The starting design was a minibinder of 74 residues, folded into three helices and directed at the Firmicutes-type C-terminal domain of a TetR transcriptional regulator from Loigolactobacillus bifermentans.

Target sequence: MSILLTGDQLFIAFQQELAQQPLTIHTLVSLFFDFYQREAPLFNTLLDNQLTGLLTTSAKACLTQLTAPAQTNRLRYTNSFIAAGLTEVLLEWHTTQVGSLQSVAAAVEQLLQPESK

Starting binder sequence: ETELERLMREAEEMLSRVRERVRRRRDSRRRRLAVFASFLLPALEAAVESGEVSAEVLEEVLRDFIEFLPSLLQ

The two are predicted to dock like this:
């Protein structure tokens, strides 16, 4: 049986982790950039070969699992927007190297908050 | 069997082993990384099947992916 069909077990483990750490915009952005910082060679290969669609697809699937109980059409488009936006921001930072990745992550978090400070 | 097909099979087997070991640990960060890897692999498989990306690029990506997976156990 393909391991690609065993997402239910990962979903259950993910729900347990989220119960210990609430889902927030900070948590989502932090997770995405944490992936990059830990495995830059893999992600750099994807970015350098214009394979960012793979990152967007993976991030969207992950967001969909994180929000599964509240699946609405609005949430579906929101997840797609966030996944594509995070990927594009990472690509731009990777290309330009302007600023620290921490500052980029903070800017994204502020943009995605529903209430500005 | 092509080199690309061999690398895909190796990636699937390695991911299965790593997911099982990481699932048993209480390190939530490692489990979240394993979840992301679990969604990246189907995207890679689709890219392989499409034929739209060169085999050499996909082989490089798959080698990077295979090297990444054991780091989740450290």
């Amino acid at each position: 049986m393909s391991i690609l069909l065993t997402g239910d077990q990962l979903f259950i483990a993910f729900q347990q982790e989220l119960a210990q750490q609430p889902l927030t915009i900070h948590t989502l952005v932090s997770l995405f950039f944490d992936f990059y910082q830990r495995e830059a060679p893999l992600f750099n290969t994807l970015l350098d070969n214009q394979l960012t669609g793979l990152l967007t697809t993976s991030a969207k699937a992950c967001l969909t699992q994180l929000t599964a109980p509240a699946q609405t059409n609005r949430l579906r488009y929101t997840n797609s927007f966030i996944a594509a936006g995070l990927t594009e921001v990472l690509l731009e930072w990777h290309t330009t190297q302007v600023g620290s990745l921490q500052s980029v992550a903070a800017a994204v978090e502020q943009l995605l908050q529903p209430e500005s400070k | 069997e092509t080199e690309l097909e061999r690398l895909m099979r190796e990636a699937e087997e390695m991911l299965s082993r790593v997911r099982e070991r990481v699932r048993r640990r209480r390190d939530s960060r490692r489990r979240r990384l394993a979840v992301f890897a679990s969604f990246l692999l189907p995207a890679l498989e689709a890219a392989v099947e499409s034929g739209e990306v060169s085999a050499e690029v996909l082989e490089e990506v798959l080698r990077d992916f295979i090297e990444f997976l054991p780091s989740l156990l450290q």

Binding was never measured; all structures and effects described here were computed. The binder's second helix laid Val35, Phe36, Phe39 and Leu40 across a largely hydrophobic target surface, while its arginine-rich beginning lay near the target's Glu17, Asp34 and Arg38. The third helix followed the target from Glu39 to Asn49, and the first reached the target's N-terminal helix. Each round of swaps was compared with the best design so far, called the working design.

In the first round, F39N/L40Q was predicted to diminish binding, and no reliable complex emerged. The binder's Phe39 had rested against the target's Ser58, Ala61, Cys62 and Gln65, and its Leu40 against Leu54 and Ser58. Polar amides probably covered this surface poorly, though neither swap was tested alone.

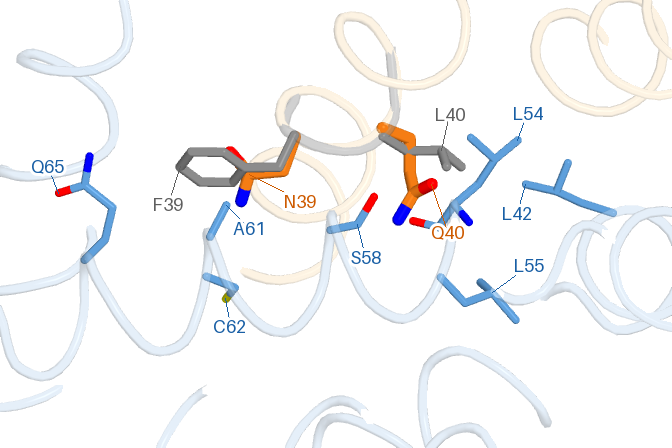
F39N/L40Q overlaid on the earlier pose near target Leu54, Ser58 and Cys62, with old side chains gray, new ones orange and target residues blue. The close-ups each come from a single predicted structure, whose polar contacts are dashed; a bond that most other predictions lack is treated as absent in the text.

R32Y, in the second helix, was predicted to boost binding greatly. The arginine had touched the target's Phe14 and Leu31, whereas the tyrosine lay among Leu28, Leu31, Cys62 and Leu66. An aromatic ring plausibly suited this oily pocket better than a charge that is costly to bury. The variant became the working design.

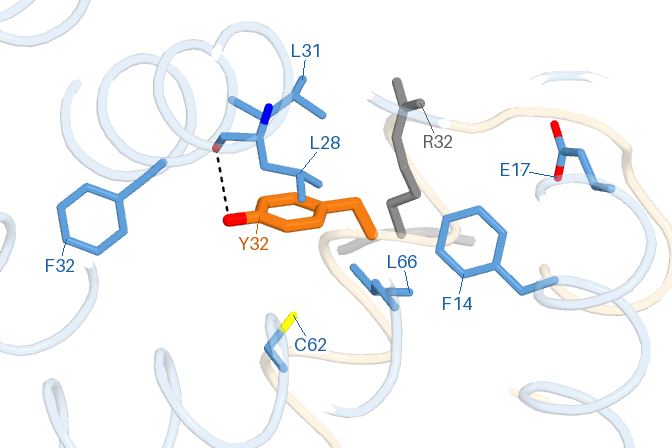
R32Y with target Phe14, Leu28, Leu31, Cys62 and Leu66.

Next, F39I/P42F/E60T was predicted to diminish binding sharply. The binder shifted, and its Ile39 lacked the phenylalanine's reach to the target's Phe11 and Gln65. Binder position 42 still only grazed the target, and Thr60 kept the contact with target Thr45. Losing the ring at 39 was one possible cause.

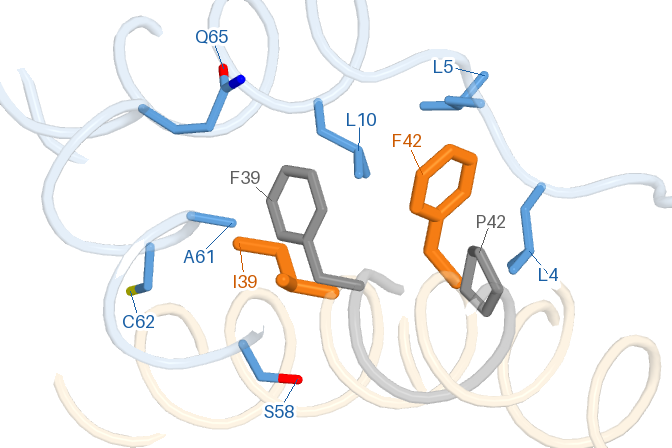
F39I/P42F with target Leu4, Leu5, Ser58, Cys62 and Gln65.

A large predicted drop in binding followed F36T/L40S/D64Q, which gave no dependable pose. The binder's Phe36 had sat among the target's Phe35, Phe43, Ser58 and Ala59, and its Leu40 beside Leu54; small polar replacements would be expected to leave gaps. The third swap altered the binder's hydrogen-bond partner for target Thr45.

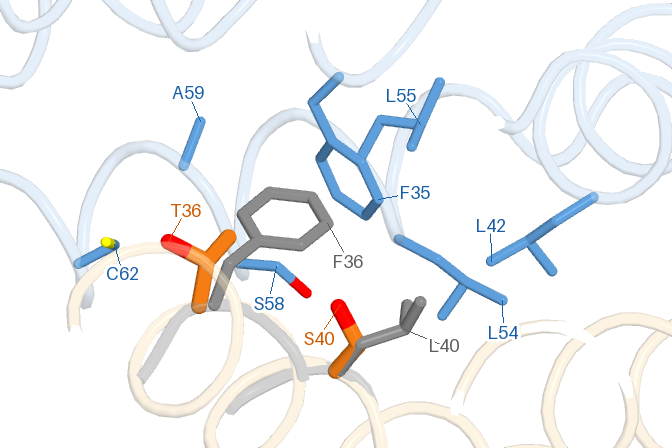
F36T/L40S overlaid on the earlier pose, with target Phe35, Leu54, Ser58 and Ala59.

S28R/R31M was predicted to boost binding. At the start of the second helix, Ser28 had hydrogen-bonded to the target's Glu17; Arg28 formed a salt bridge with it and also hydrogen-bonded to target Gln21. The binder's Met31 gave up its predecessor's bridge to Glu17 but lay against the target's Ala13 and Phe14. The pair seemed to match charge and hydrophobic surface more neatly, and both swaps were kept.

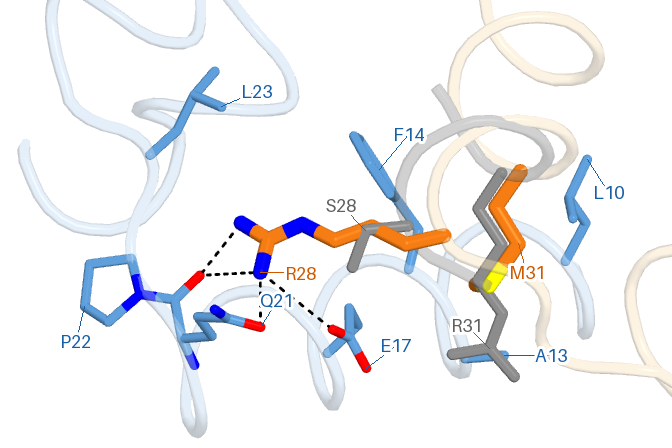
S28R/R31M with target Ala13, Phe14, Glu17 and Gln21.

Y32F/F39Y/A47V left predicted binding essentially unchanged. The binder's Phe32 stayed in the hydrophobic pocket, Tyr39 added a hydrogen bond to target Gln65, and Val47 reached target Leu54. Either aromatic ring appeared acceptable at 32 and 39, although opposing effects could have cancelled. The working design was retained.

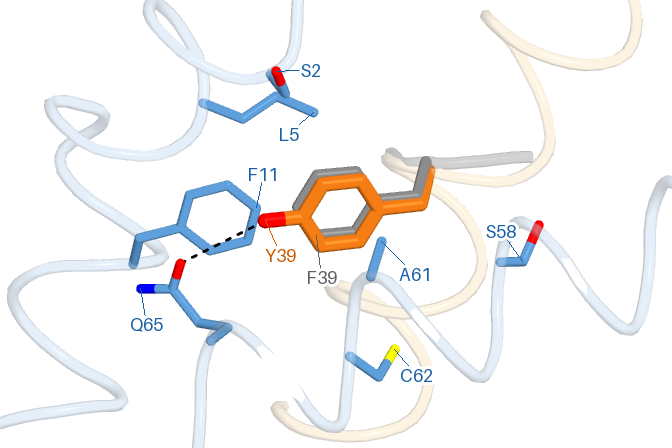
F39Y with target Phe11, Ser58, Cys62 and Gln65.

On its own, L33E was predicted to diminish binding severely, and the binder could not be placed with confidence. Its Leu33, in the second helix, had leaned on the target's Phe35. In this background, trading that hydrophobic contact for a charge apparently went uncompensated.

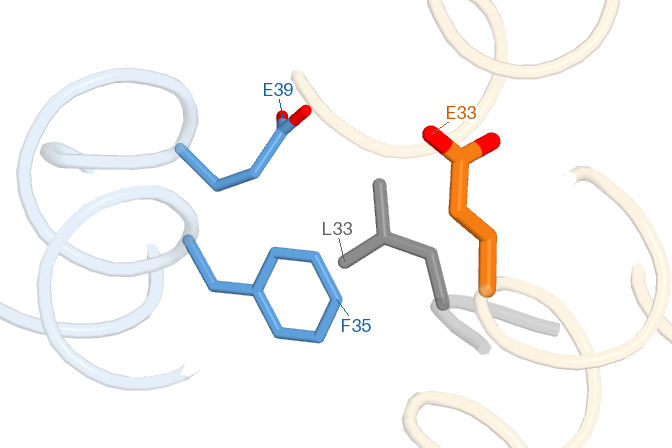
L33E overlaid on the earlier pose, with target Phe35 and Glu39.

Predicted binding also fell steeply with A34V/F65W. The binder's Val34 hardly met the target, and Trp65 touched target Leu42 as the phenylalanine had. The pose moved, however, and the first helix lost contacts, including the salt bridge from binder Arg19 to target Asp8. Added bulk may have displaced the helices.

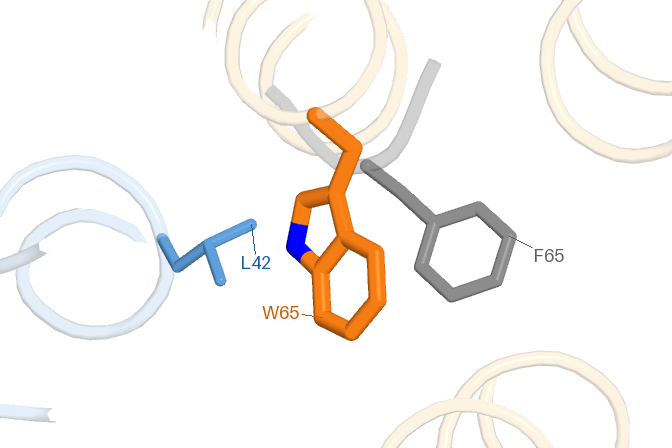
F65W with target Leu42.

The single swap F36L was predicted to diminish binding substantially. The phenylalanine had touched the target's Phe43, Leu55, Ser58 and Cys62, while leucine reached only Phe35 and Cys62. Hydrophobicity alone thus seemed insufficient here, with the ring's size and shape needed to fill the site.

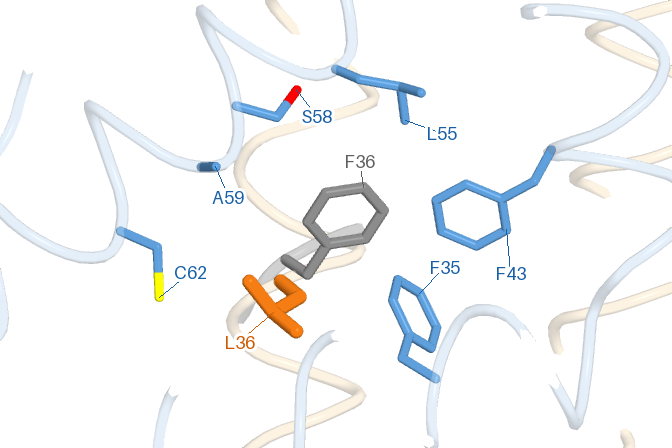
F36L with target Phe35, Phe43, Leu55, Ser58 and Cys62.

R23F/V57Y/D64M brought a large predicted loss of binding and no credible complex. In the first helix, Arg23 had touched the target's Gln9 and Leu10; in the third, Val57 had met target Asn49 and Asp64 had hydrogen-bonded to target Thr45. Methionine cannot make an equivalent bond, but the loss could not be assigned to one swap.

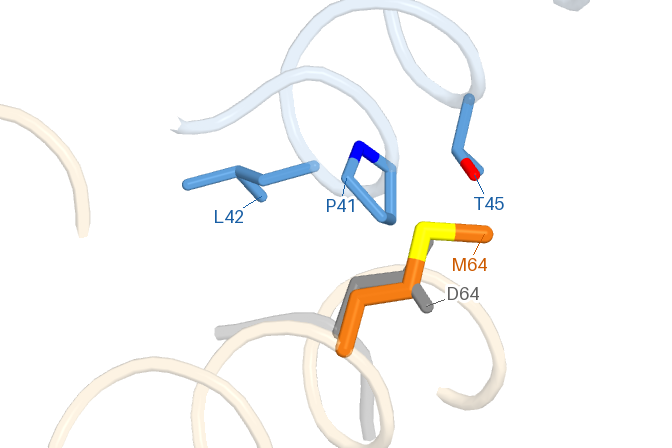
D64M overlaid on the earlier pose, with target Pro41, Leu42 and Thr45.

With R29F/M31H/Y32K, binding was predicted to diminish markedly, and the pose shifted. The binder's Phe29 forfeited a salt bridge to target Asp34, His31 made no lasting contact, and Lys32 placed a charge among the target's Leu23, Leu31 and Leu66. That placement echoed the original arginine and probably contributed.

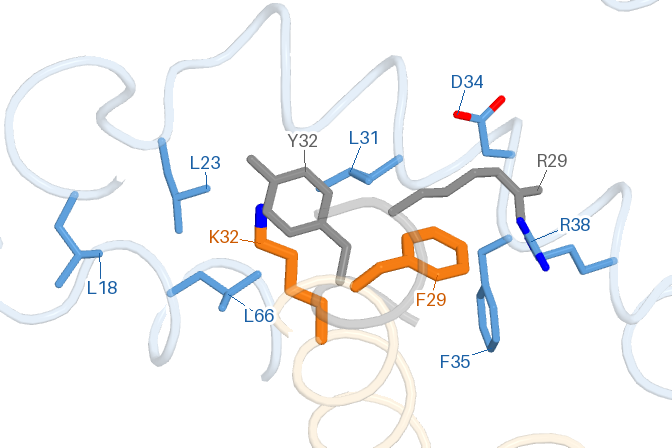
R29F/Y32K with target Leu23, Leu31, Asp34, Arg38 and Leu66.

L33E/A43D/A47K was predicted to boost binding. This time the binder's Glu33 kept the contact with target Phe35 and formed a salt bridge with target Arg38. Further along the helix, Asp43 and Lys47 both touched target Leu54, which the alanines had scarcely reached; lying a turn apart, they may also have steadied the helix by attracting each other. Elsewhere, binder Arg26 paired with target Glu17. All three swaps entered the working design.

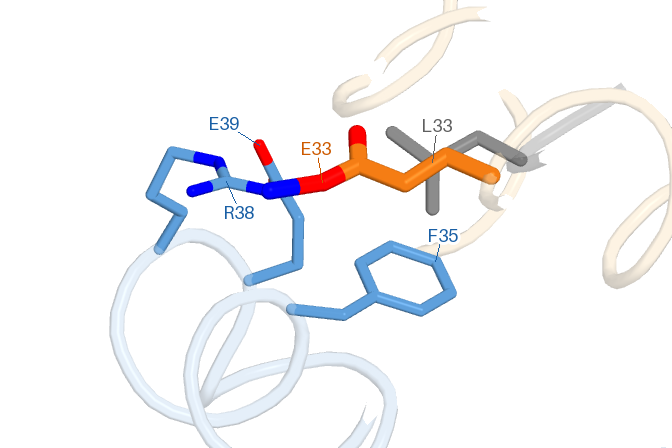
L33E with target Phe35, Arg38 and Glu39.

F36I/L41A/P42E was predicted to diminish binding heavily, leaving no trustworthy pose. The binder's Leu41 and Pro42 had made no persistent target contact, whereas its Phe36 was surrounded by the target's Phe32, Phe35, Phe43, Leu55 and their neighbours. Removing that ring was the likeliest cause, though effects on the binder's fold could not be excluded.

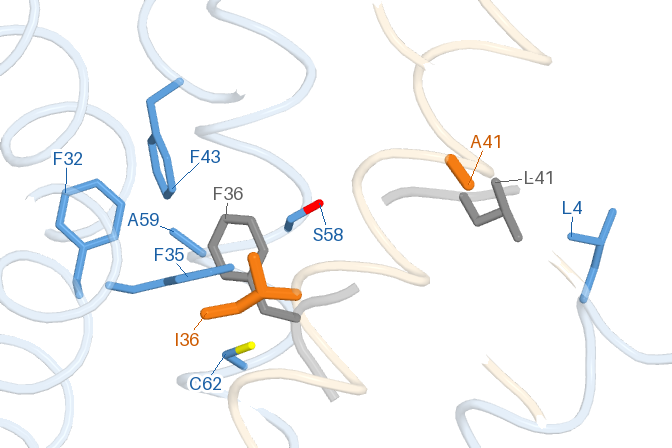
F36I/L41A overlaid on the earlier pose, with target Phe32, Phe35, Phe43 and Cys62.

L40F, too, was predicted to diminish binding greatly. The new ring still touched target Leu54, but the binder moved and its backbone hydrogen bond to target Ser58 disappeared. The site apparently accommodated leucine with little room for anything bulkier.

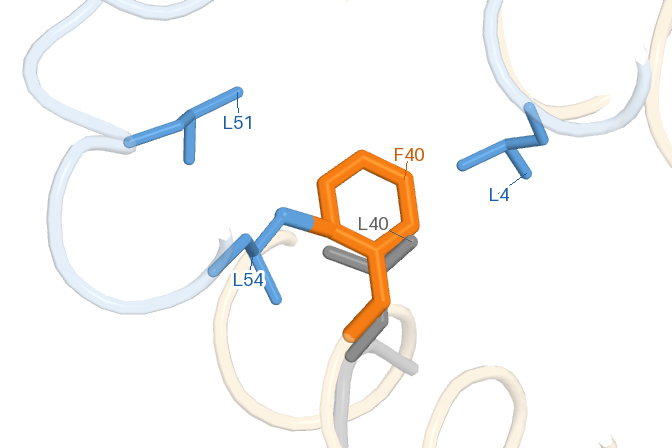
L40F with target Leu4, Leu51 and Leu54, the old binder overlaid on the new pose.

The reversion E33L produced a large decline in predicted binding. Leucine still met target Phe35, but the bridge to target Arg38 was gone, and the binder's Phe36 lost the target's Phe32 and Leu55. Glutamate was therefore favored alongside the binder's Asp43 and Lys47, yet disfavored without them. The contacts did not explain this dependence.

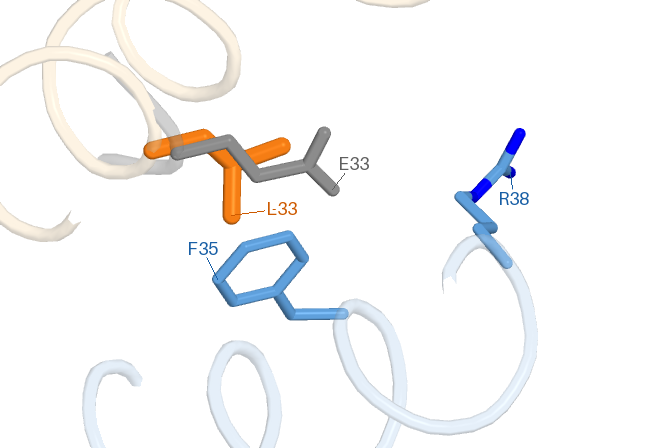
E33L with target Phe35 and Arg38.

P42E/F65E/F68E was predicted to diminish binding strongly. In the third helix, both phenylalanines had covered target Leu42, with Phe68 also reaching target Phe35. Their replacements put negative charges beside the target's Glu39, while the binder's Glu42 picked up target Leu4. Repulsion and lost hydrophobic cover offered a plausible explanation.

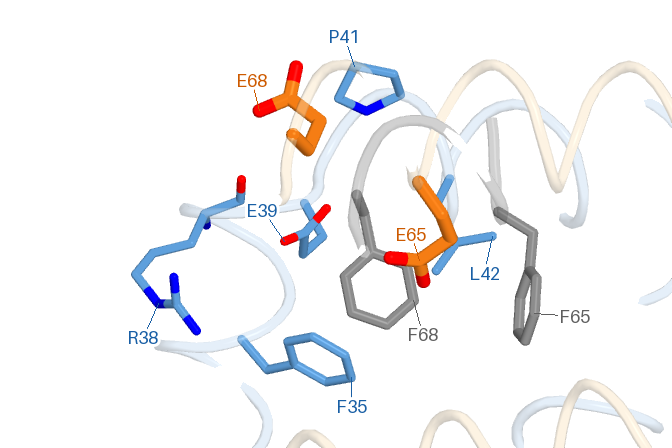
F65E/F68E with target Phe35, Glu39 and Leu42.

The best design overall carried S28R/R31M/Y32 in place of the starting residues at those positions, the tyrosine having come from R32Y, together with L33E/A43D/A47K. It had a confidently modelled interface and was predicted to bind far better than the starting design.

Final binder sequence: ETELERLMREAEEMLSRVRERVRRRRDRRRMYEAVFASFLLPDLEAKVESGEVSAEVLEEVLRDFIEFLPSLLQ

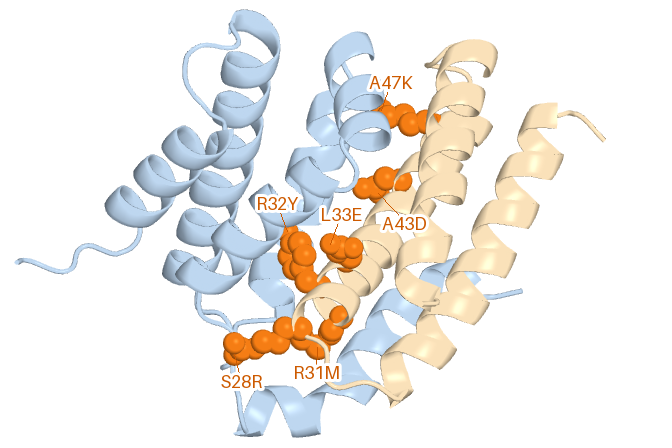
The whole final complex, with the target pale blue, the binder pale orange and side chains that differ from the start as orange spheres.

The predictions favored a hydrophobic centre on the binder's second helix: an aromatic ring at 32 beside the target's Leu28 and Leu31, phenylalanine at 36 in the site around target Phe35, Phe43 and Leu55, and leucine at 40 against target Leu54. Less directly, they supported a ring at 39, methionine at 31, and retaining Asp64, Phe65 and Phe68 in the third helix, near the target's Leu42 and Thr45. At the rim, they favored binder arginines near target Glu17, and glutamate at 33 facing target Arg38, provided the binder's Asp43 and Lys47 accompanied it. They argued against a positive charge at 32, smaller side chains at 36, bulkier or polar ones at 40, and acidic residues at 65 and 68 beside the target's Glu39.